Q: The target is small ribosomal subunit protein bS6: MAERRRYETTLIINAALEDQEIDAVVSKVTKYIEDNGGEVENIKNAGRRRLAYPINKKYNGCYVHIQFLASSEFQTIYNKFLILEDTILRHLNLDLPDAMIEYRKQRDLEAGKVSTEKVEEKS

The starting antibody Fv is: VH: QVQLKESGPGLVAPSQSLSITCTVSGFPRPIYVVHWVRQPPGKGLEWLGMMTDDEYTAYNSALKSRLSISKDNSKSQVFLKMNSLQTDDTAMYYCASEGQGEFLAMHYWGQGTSVTVSS VL: DIVMTQSPSSLAMSVGQKVTMNCKSSQSLPPIFDYGNYLAWYQQKPGQSPKLLIYFAFNRNSGVPDRFIGSGSGTDFTLTISSVEAEDLADYFCQQLNSESGTFGGGTKVEIK

Predicted complex (target, then binder):
């Protein structure tokens, strides 16, 4: 029985595209995941940012994060699919283990505690 | 199957220049980021530099006055040149690449080529 | 320039034991979004080229067994082999890599009894 794991993909999409075109790229990726037995759990558009170095003569990218469930066997064909998409400058497809989920929870709690403490002191 | 293969001179005299070729094949697109790494016998890994597909370069700051990286896309080759060799430049020299679509890790490595600097 | 310091320099373990090795950077490594830090771990078996095990501190490369576990953040990073096997005899290197440099640690040699 193939075990499904939680993954997160960061897409770095050509920032010169209009928002509608960026949405279409994201929809193509999520459809590919779902057509291959995956389940998309969350999509976050982190916005346009400057790249650390140019990629294919682009200096900016639009960063989109997609959390999904899929089998480990899917990852090979998924990486090939992403590599061939011209509008995707780079991608990261990461196994999202329980330790990383816990790290994010702790970080978010610390950020919330700092904001809450400052508000309470001034109130 | 992504493959990298280094080709170099083997033996070089002190004060001479080293030229090593990295031949790259198997990438779905002909755009790749190549790093150079060396390893003296019995010692650890030392990063030498990198070249991106857009010819952006970065070099190890201690060595950069002696290093240059160039490429010939028509032959899928990346070149390392190092000047003014000394005996402590004796090492195994590797080329390595980032995965296409992935970055900031060296996913693929060549077998390495041994370079001995000796009189 | 970032200096990467690994410890211990060597260790010997029996099959089935937990192996822990550490990597410390001279400055805080920047985060990559929610994925950890720009830090990788490589395995080098005798007579072979290095092989990527872990990137972004936590993330196993394709085909790497689950027994290899990356952890840490900021300046302090750990590679753990939860139950070591005979084929894990190797040198292990950490590396920070950014757009300007790619510094390796000095390595940890793991021997299997």
């Amino acid at each position: 029985m193939a075990e499904r794991r939680r993954y997160e993909t960061t897409l770095i999409i050509n920032a010169a595209l209009e928002d509608q075109e960026i949405d279409a790229v994201v929809s193509k990726v999520t459809k590919y995941i779902e057509d291959n037995g995956g389940e998309v759990e969350n999509i976050k558009n982190a916005g346009r940012r400057r790249l650390a170095y140019p990629i294919n003569k682009k200096y900016n990218g639009c960063y989109v994060h997609i959390q999904f469930l899929a089998s480990s066997e899917f990852q090979t064909i998924y990486n090939k699919f992403l590599i061939l998409e011209d509008t995707i400058l780079r991608h990261l497809n990461l196994d999202l283990p329980d330790a990383m989920i816990e790290y994010r929870k702790q970080r978010d709690l610390e950020a919330g505690k700092v904001s809450t403490e400052k508000v309470e002191e001034k109130s | 199957q992504v493959q990298l293969k280094e080709s170099g001179p083997g033996l070089v005299a002190p004060s001479q220049s080293l030229s090593i070729t990295c031949t790259v094949s198997g990438f779905p697109r002909p755009i790749y980021v190549v790093h150079w790494v060396r390893q003296p016998p019995g010692k650890g890994l030392e990063w030498l530099g990198m070249m991106t597909d857009d010819e952006y370069t970065a070099y190890n700051s201690a060595l950069k006055s002696r290093l240059s990286i160039s490429k010939d896309n028509s032959k899928s080759q990346v070149f390392l040149k190092m000047n003014s060799l000394q005996t402590d430049d004796t090492a195994m020299y590797y080329c390595a690449s980032e995965g296409q679509g992935e970055f900031l890790a060296m996913h693929y490595w060549g077998q390495g080529t041994s370079v001995t600097v000796s009189s | 320039d970032i200096v990467m310091t690994q410890s211990p320099s060597s260790l010997a373990m029996s099959v089935g034991q937990k192996v822990t090795m550490n990597c410390k950077s001279s400055q805080s490594l920047p985060p990559i979004f929610d994925y950890g830090n720009y830090l990788a771990w490589y395995q080098q078996k005798p007579g072979q080229s290095p092989k990527l095990l872990i990137y972004f501190a936590f993330n196993r490369n394709s085909g790497v067994p689950d027994r290899f576990i990356g952890s840490g953040s900021g300046t302090d990073f750990t590679l753990t082999i939860s139950s070591v096997e005979a084929e894990d005899l190797a040198d292990y290197f950490c590396q920070q890599l950014n757009s300007e440099s790619g510094t390796f640690g000095g390595g940890t040699k793991v021997e299997i009894k």

A: All structures and outcomes here are predictions, with no measured affinities behind them.

Q: Numbering each chain sequentially, what do light-chain p.Phe56Trp and p.Ser99Val do?

A: They are predicted to impair binding. Light-chain Phe56 in CDR-L2 originally rests on target Leu92, and Ser99 in CDR-L3 on target Ala52. Larger side chains may crowd these spots, but the variant has no reliable pose to show it.

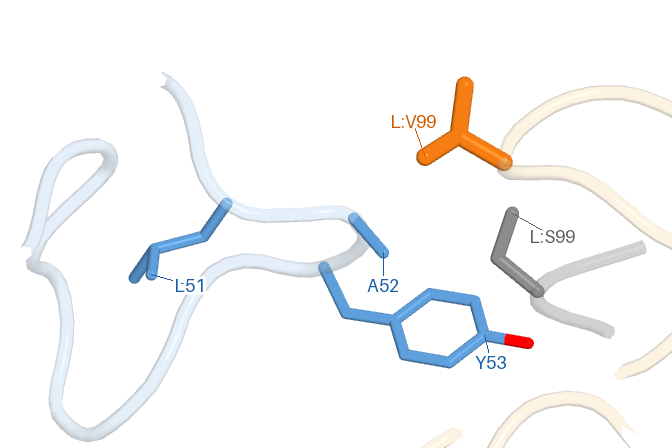
Light-chain p.Ser99Val near target Ala52 and Tyr53, with the old side chain gray, the new orange and target residues blue. These views use one predicted model apiece and draw its polar contacts as dashes; only those that persist from model to model count as bonds in the text.

Q: What about heavy-chain p.Gly101Pro with light-chain p.Asn59Tyr?

A: Predicted binding is about unchanged. Proline, lacking an amide hydrogen, gives up a CDR-H3 backbone hydrogen bond to target His91 and lies against Arg90. The tyrosine keeps target Leu94 and adds Met100 and a bond to Asp95's backbone, perhaps compensating as the pose shifts.

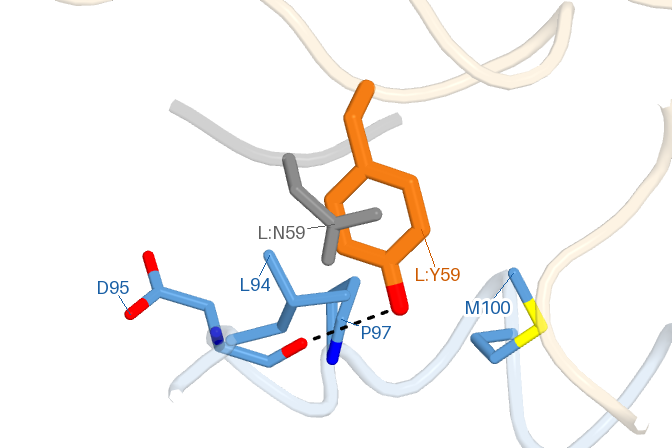
Light-chain p.Asn59Tyr near target Leu94, Asp95 and Met100.

Q: And heavy-chain p.Arg29Leu with light-chain p.Asn59Ile?

A: The calculation has no clear preference. In CDR-H1, leucine trades a salt bridge to target Asp86 and a hydrogen bond to Ile83 for nonpolar contact with Ile83. The isoleucine extends from target Leu94 to Pro97 and Met100, possibly offsetting those losses.

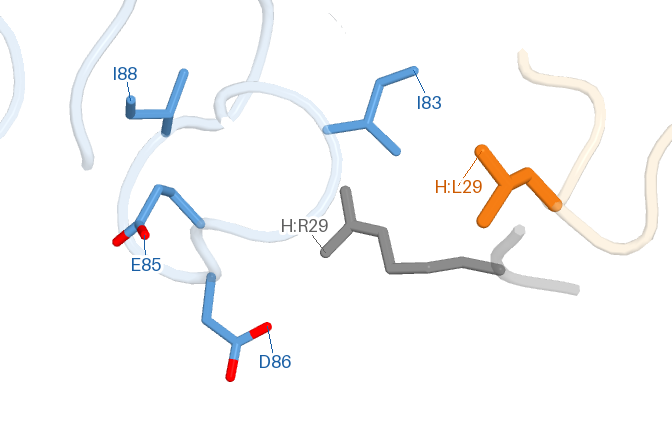
Heavy-chain p.Arg29Leu near target Ile83 and Asp86.

Q: What if light-chain p.Asn59Ile accompanies light-chain p.Gly36Met?

A: Again, predicted binding holds level. Methionine gives this CDR-L1 position contacts with target Leu92 and Leu94, while the isoleucine stays on Leu94. The pose moves, however, losing bonds to target Asp86, His91 and Thr10, which may cancel the gain.

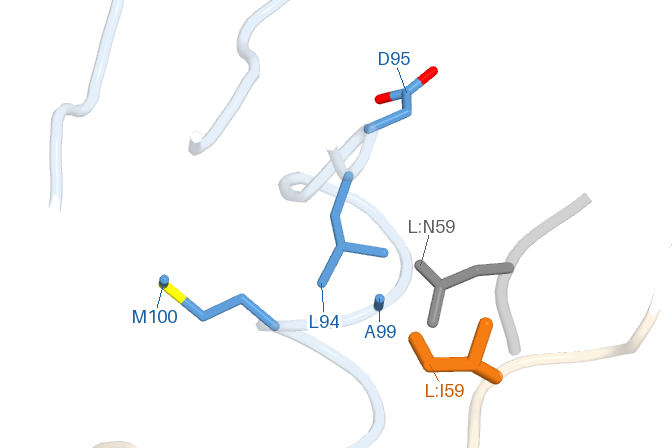
Light-chain p.Asn59Ile near target Leu94 and Met100.

Q: How do light-chain p.Asp34Asn and p.Tyr35Met fare?

A: They are neither favored nor disfavored. Neutral asparagine loses the salt bridge to target Arg107, and methionine loses tyrosine's hydrogen bonds to target Glu8 and Thr10. The pose shifts, and these CDR-L1 bonds appear dispensable here.

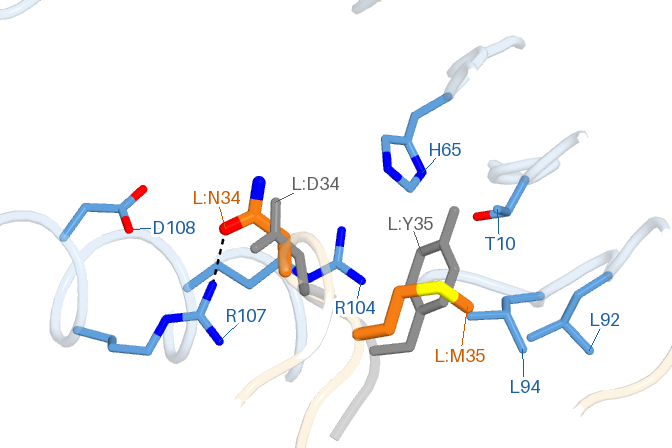
Light-chain p.Asp34Asn and p.Tyr35Met near target Thr10, Arg104 and Arg107.

Q: And heavy-chain p.Arg29Lys with p.Phe103Leu?

A: Little change is predicted, so the start remains the running best. Lysine preserves arginine's charge and its bonds to target Ile83 and Asp86. Leucine, in CDR-H3, keeps target Arg90 and Leu92 but no longer reaches Ile12.

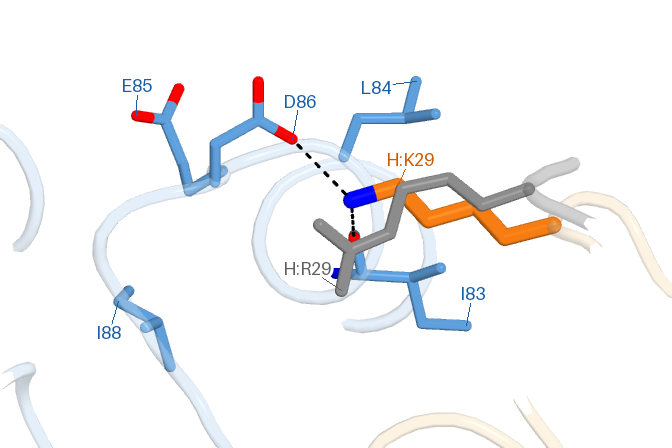
Heavy-chain p.Arg29Lys near target Ile83, Leu84 and Asp86.

Q: What comes of heavy-chain p.Leu104Tyr with light-chain p.Tyr35Ser?

A: This round is predicted to improve binding, and both edits carry forward. The new CDR-H3 tyrosine meets target Tyr53, where leucine had no lasting contact, suggesting useful aromatic packing. Serine gives up the old tyrosine's contacts, while light-chain Phe33 gains target Ile12 and Leu92. Neither edit can take sole credit.

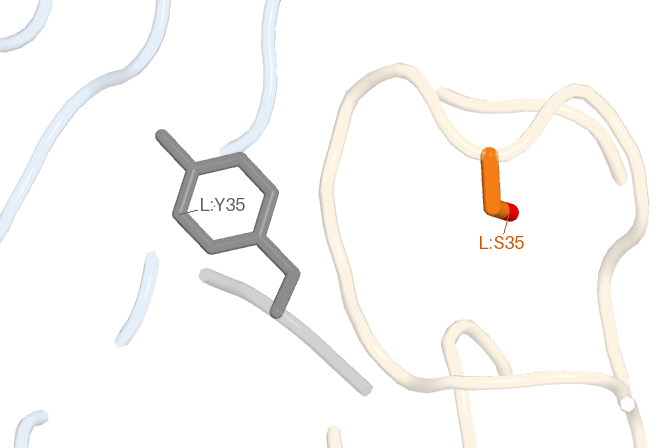
Light-chain p.Tyr35Ser, with the old binder laid onto the new pose and no target residue near enough to draw.

Q: From there, what about light-chain p.Asn59Ile and p.Ser99Glu?

A: The calculation strongly disfavors them. In the running best, the asparagine bonds to the backbone of target Asn93, and the serine sits against target Ala52 and Tyr53. Isoleucine's side chain cannot make that bond, but without a dependable pose the cause stays uncertain.

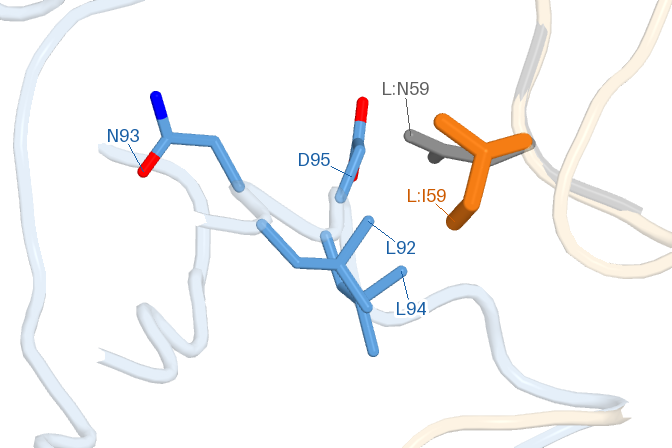
Light-chain p.Asn59Ile laid onto the earlier design's pose, near target Asn93 and Leu94.

Q: And heavy-chain p.Tyr104Lys with light-chain p.Tyr55Asn?

A: They are predicted to diminish binding. Lysine still reaches target Tyr53, but without a ring, and the framework asparagine loses tyrosine's contact with target Leu92. Light-chain Asp34 also loses its salt bridge to target Arg49. Either missing ring could matter.

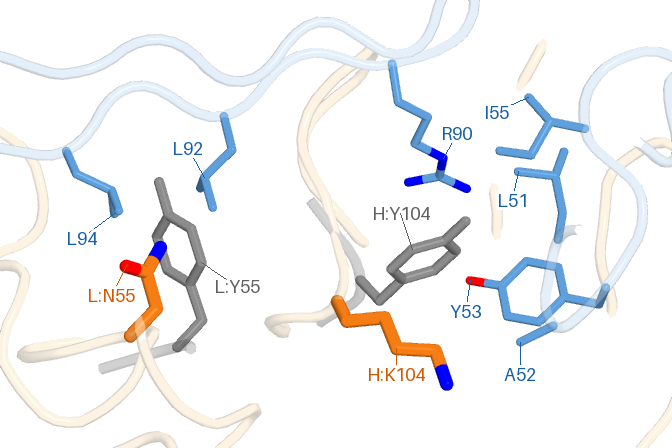
Heavy-chain p.Tyr104Lys and light-chain p.Tyr55Asn near target Tyr53 and Leu92.

Q: What happens with heavy-chain p.Gly101Leu and light-chain p.Phe33Asn?

A: They are predicted to boost binding greatly, giving a new running best. Leucine exchanges glycine's backbone bonds to target His91 for packing against Asn79 and Ile83, a helical surface that plausibly suits its nonpolar bulk. Asparagine only grazes the target, where phenylalanine covered Ile12, Tyr63 and their neighbors. The pose shifts and light-chain Pro31 and Ile32 gain contacts, so the benefit may lie in the rearrangement.

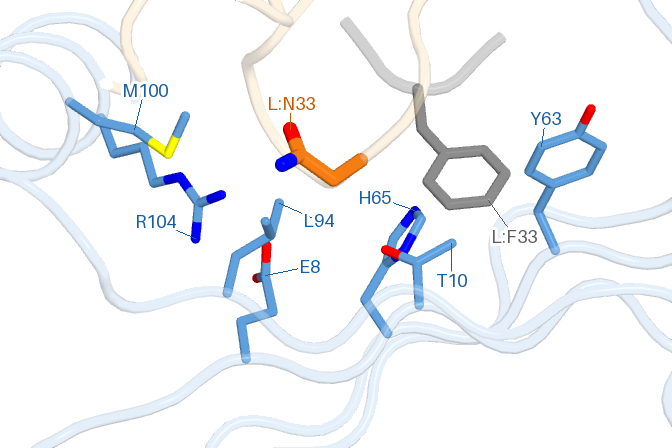
Light-chain p.Phe33Asn near target Thr10, Tyr63 and His65.

Q: How about heavy-chain p.Tyr56Arg and p.Phe103His?

A: These are predicted to impair binding severely. The CDR-H2 tyrosine lies against target Pro54 and Tyr59, and the phenylalanine against target Arg90 and Leu92. More polar replacements may suit those surfaces poorly, though no trustworthy pose emerges.

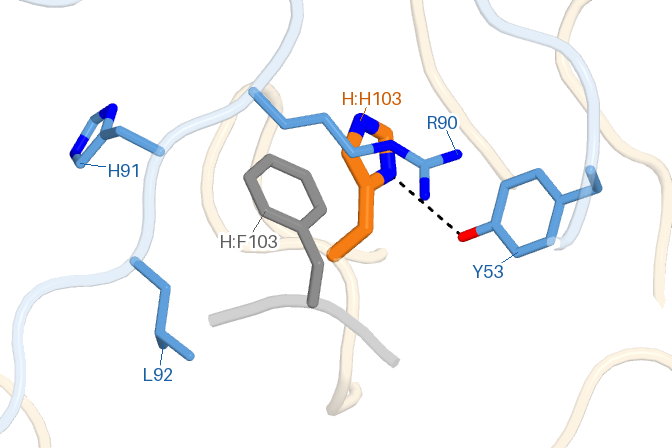
Heavy-chain p.Phe103His near target Arg90 and Leu92.

Q: And heavy-chain p.Asp53Glu with light-chain p.Ser99Glu?

A: The pair is favored by the calculation and joins the running best. One carbon longer than aspartate, heavy-chain Glu53 turns a marginal contact with target Arg90 into a salt bridge. Light-chain Glu99 merely brushes target Arg50 and Ala52. The bridge seems the likelier cause, but is not tested alone.

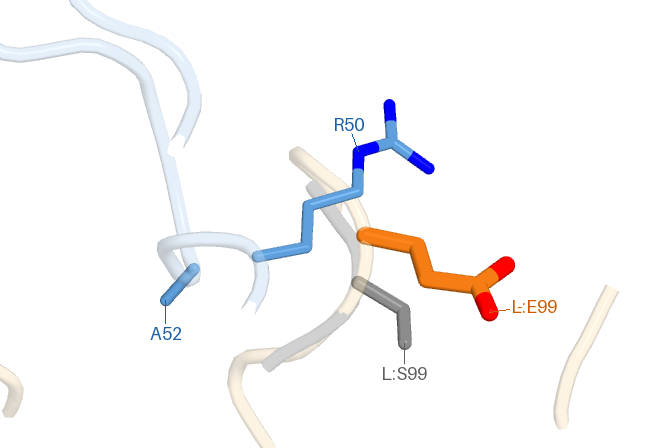
Light-chain p.Ser99Glu near target Arg50 and Ala52.

Q: What do heavy-chain p.Asp54Ser and p.Leu101Asn do?

A: They are predicted to diminish binding sharply. The aspartate bonds to the backbone of target Asn56, which shorter serine might miss, and polar asparagine may replace leucine poorly against target Ile83. No reliable pose is available to check either idea.

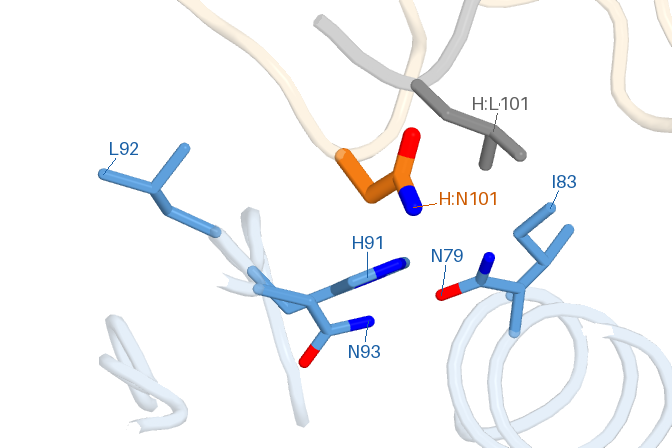
Heavy-chain p.Leu101Asn near target Asn79 and Ile83.

Q: What about light-chain p.Ser35Trp and p.Tyr38Phe?

A: This round is heavily disfavored by the calculation. The serine now nestles against target Met100, Tyr103 and Arg104, hydrogen-bonding to Arg104. Tryptophan bonds to target Glu8 instead, and light-chain Asp34 loses its salt bridge to target Arg104. Phenylalanine lacks the hydroxyl that bonds to target Tyr63, so either edit could be costly.

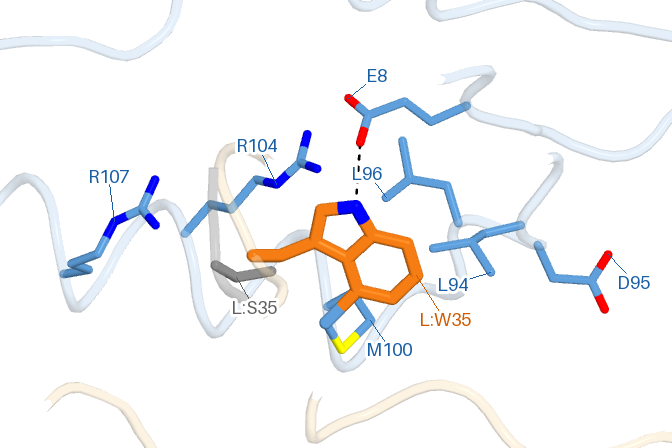
Light-chain p.Ser35Trp near target Glu8, Met100 and Arg104.

Q: And heavy-chain p.His107Tyr with light-chain p.Asn59Ile?

A: Together they are predicted to impair binding. Neither histidine nor tyrosine steadily touches the target from this CDR-H3 position. The isoleucine settles on target Leu92 and Leu94, but heavy-chain Leu101 leaves target Asn79 and Ile83, and heavy-chain Phe103 leaves target Leu92. Those losses may outweigh the gains.

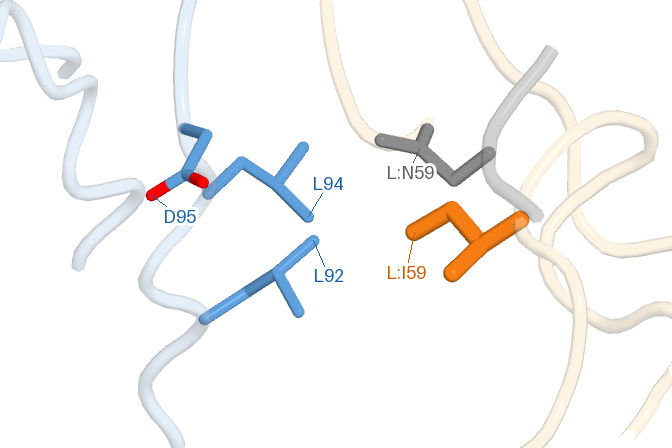
Light-chain p.Asn59Ile near target Leu92 and Leu94.

Q: How do light-chain p.Ser35Ala and p.Tyr38Asn fare?

A: The calculation disfavors them by a wide margin. Alanine touches target Arg104 without serine's hydrogen bond, while asparagine loses the bond to target Tyr63 and scarcely reaches Ala52. Both rounds editing this pair remove two hydroxyls, suggesting at least one matters.

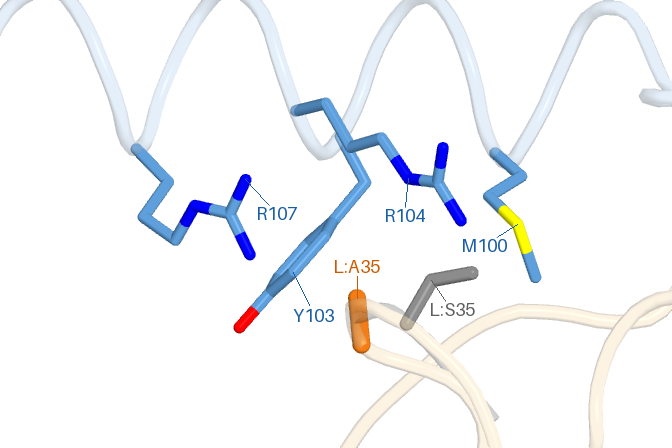
Light-chain p.Ser35Ala near target Met100, Tyr103 and Arg104.

Q: Which design is best overall?

A: The one carrying heavy-chain p.Asp53Glu, p.Gly101Leu and p.Leu104Tyr with light-chain p.Phe33Asn, p.Tyr35Ser and p.Ser99Glu. It is predicted to bind far better than the start, with a confidently modelled interface.

Its sequence is: VH: QVQLKESGPGLVAPSQSLSITCTVSGFPRPIYVVHWVRQPPGKGLEWLGMMTEDEYTAYNSALKSRLSISKDNSKSQVFLKMNSLQTDDTAMYYCASEGQLEFYAMHYWGQGTSVTVSS VL: DIVMTQSPSSLAMSVGQKVTMNCKSSQSLPPINDSGNYLAWYQQKPGQSPKLLIYFAFNRNSGVPDRFIGSGSGTDFTLTISSVEAEDLADYFCQQLNEESGTFGGGTKVEIK

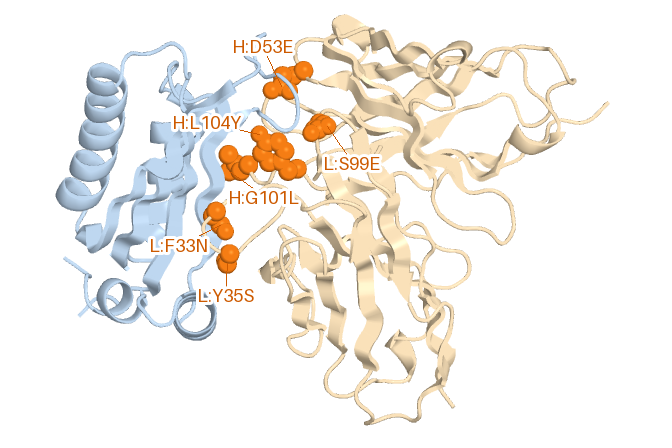
The final complex, with the target pale blue, the binder pale orange and side chains that differ from the start as orange spheres.

Q: What does this target want from a binder?

A: Since edits come in pairs, individual preferences are inferred. On the heavy chain, the predictions favor aromatic Tyr104 against target Tyr53, nonpolar Leu101 against target Asn79 and Ile83, and a hydrophobic residue at 103 against target Arg90 and Leu92. Around these, heavy-chain Glu53 offers a long acid to target Arg90, Asp54 a hydrogen bond to target Asn56, and Tyr56 a ring to target Pro54.

On the light chain, they favor small, polar Ser35 beside target Arg104, Tyr38 bonding to target Tyr63, and aromatics at 55 and 56 over target Leu92 and Leu94. They argue against polar replacements at heavy-chain 101 and 103, swapping out these aromatics for charged or polar residues, and removing both hydroxyls at light-chain 35 and 38. Extra hydrophobic bulk at light-chain 59 brings no predicted gain in any pairing tried.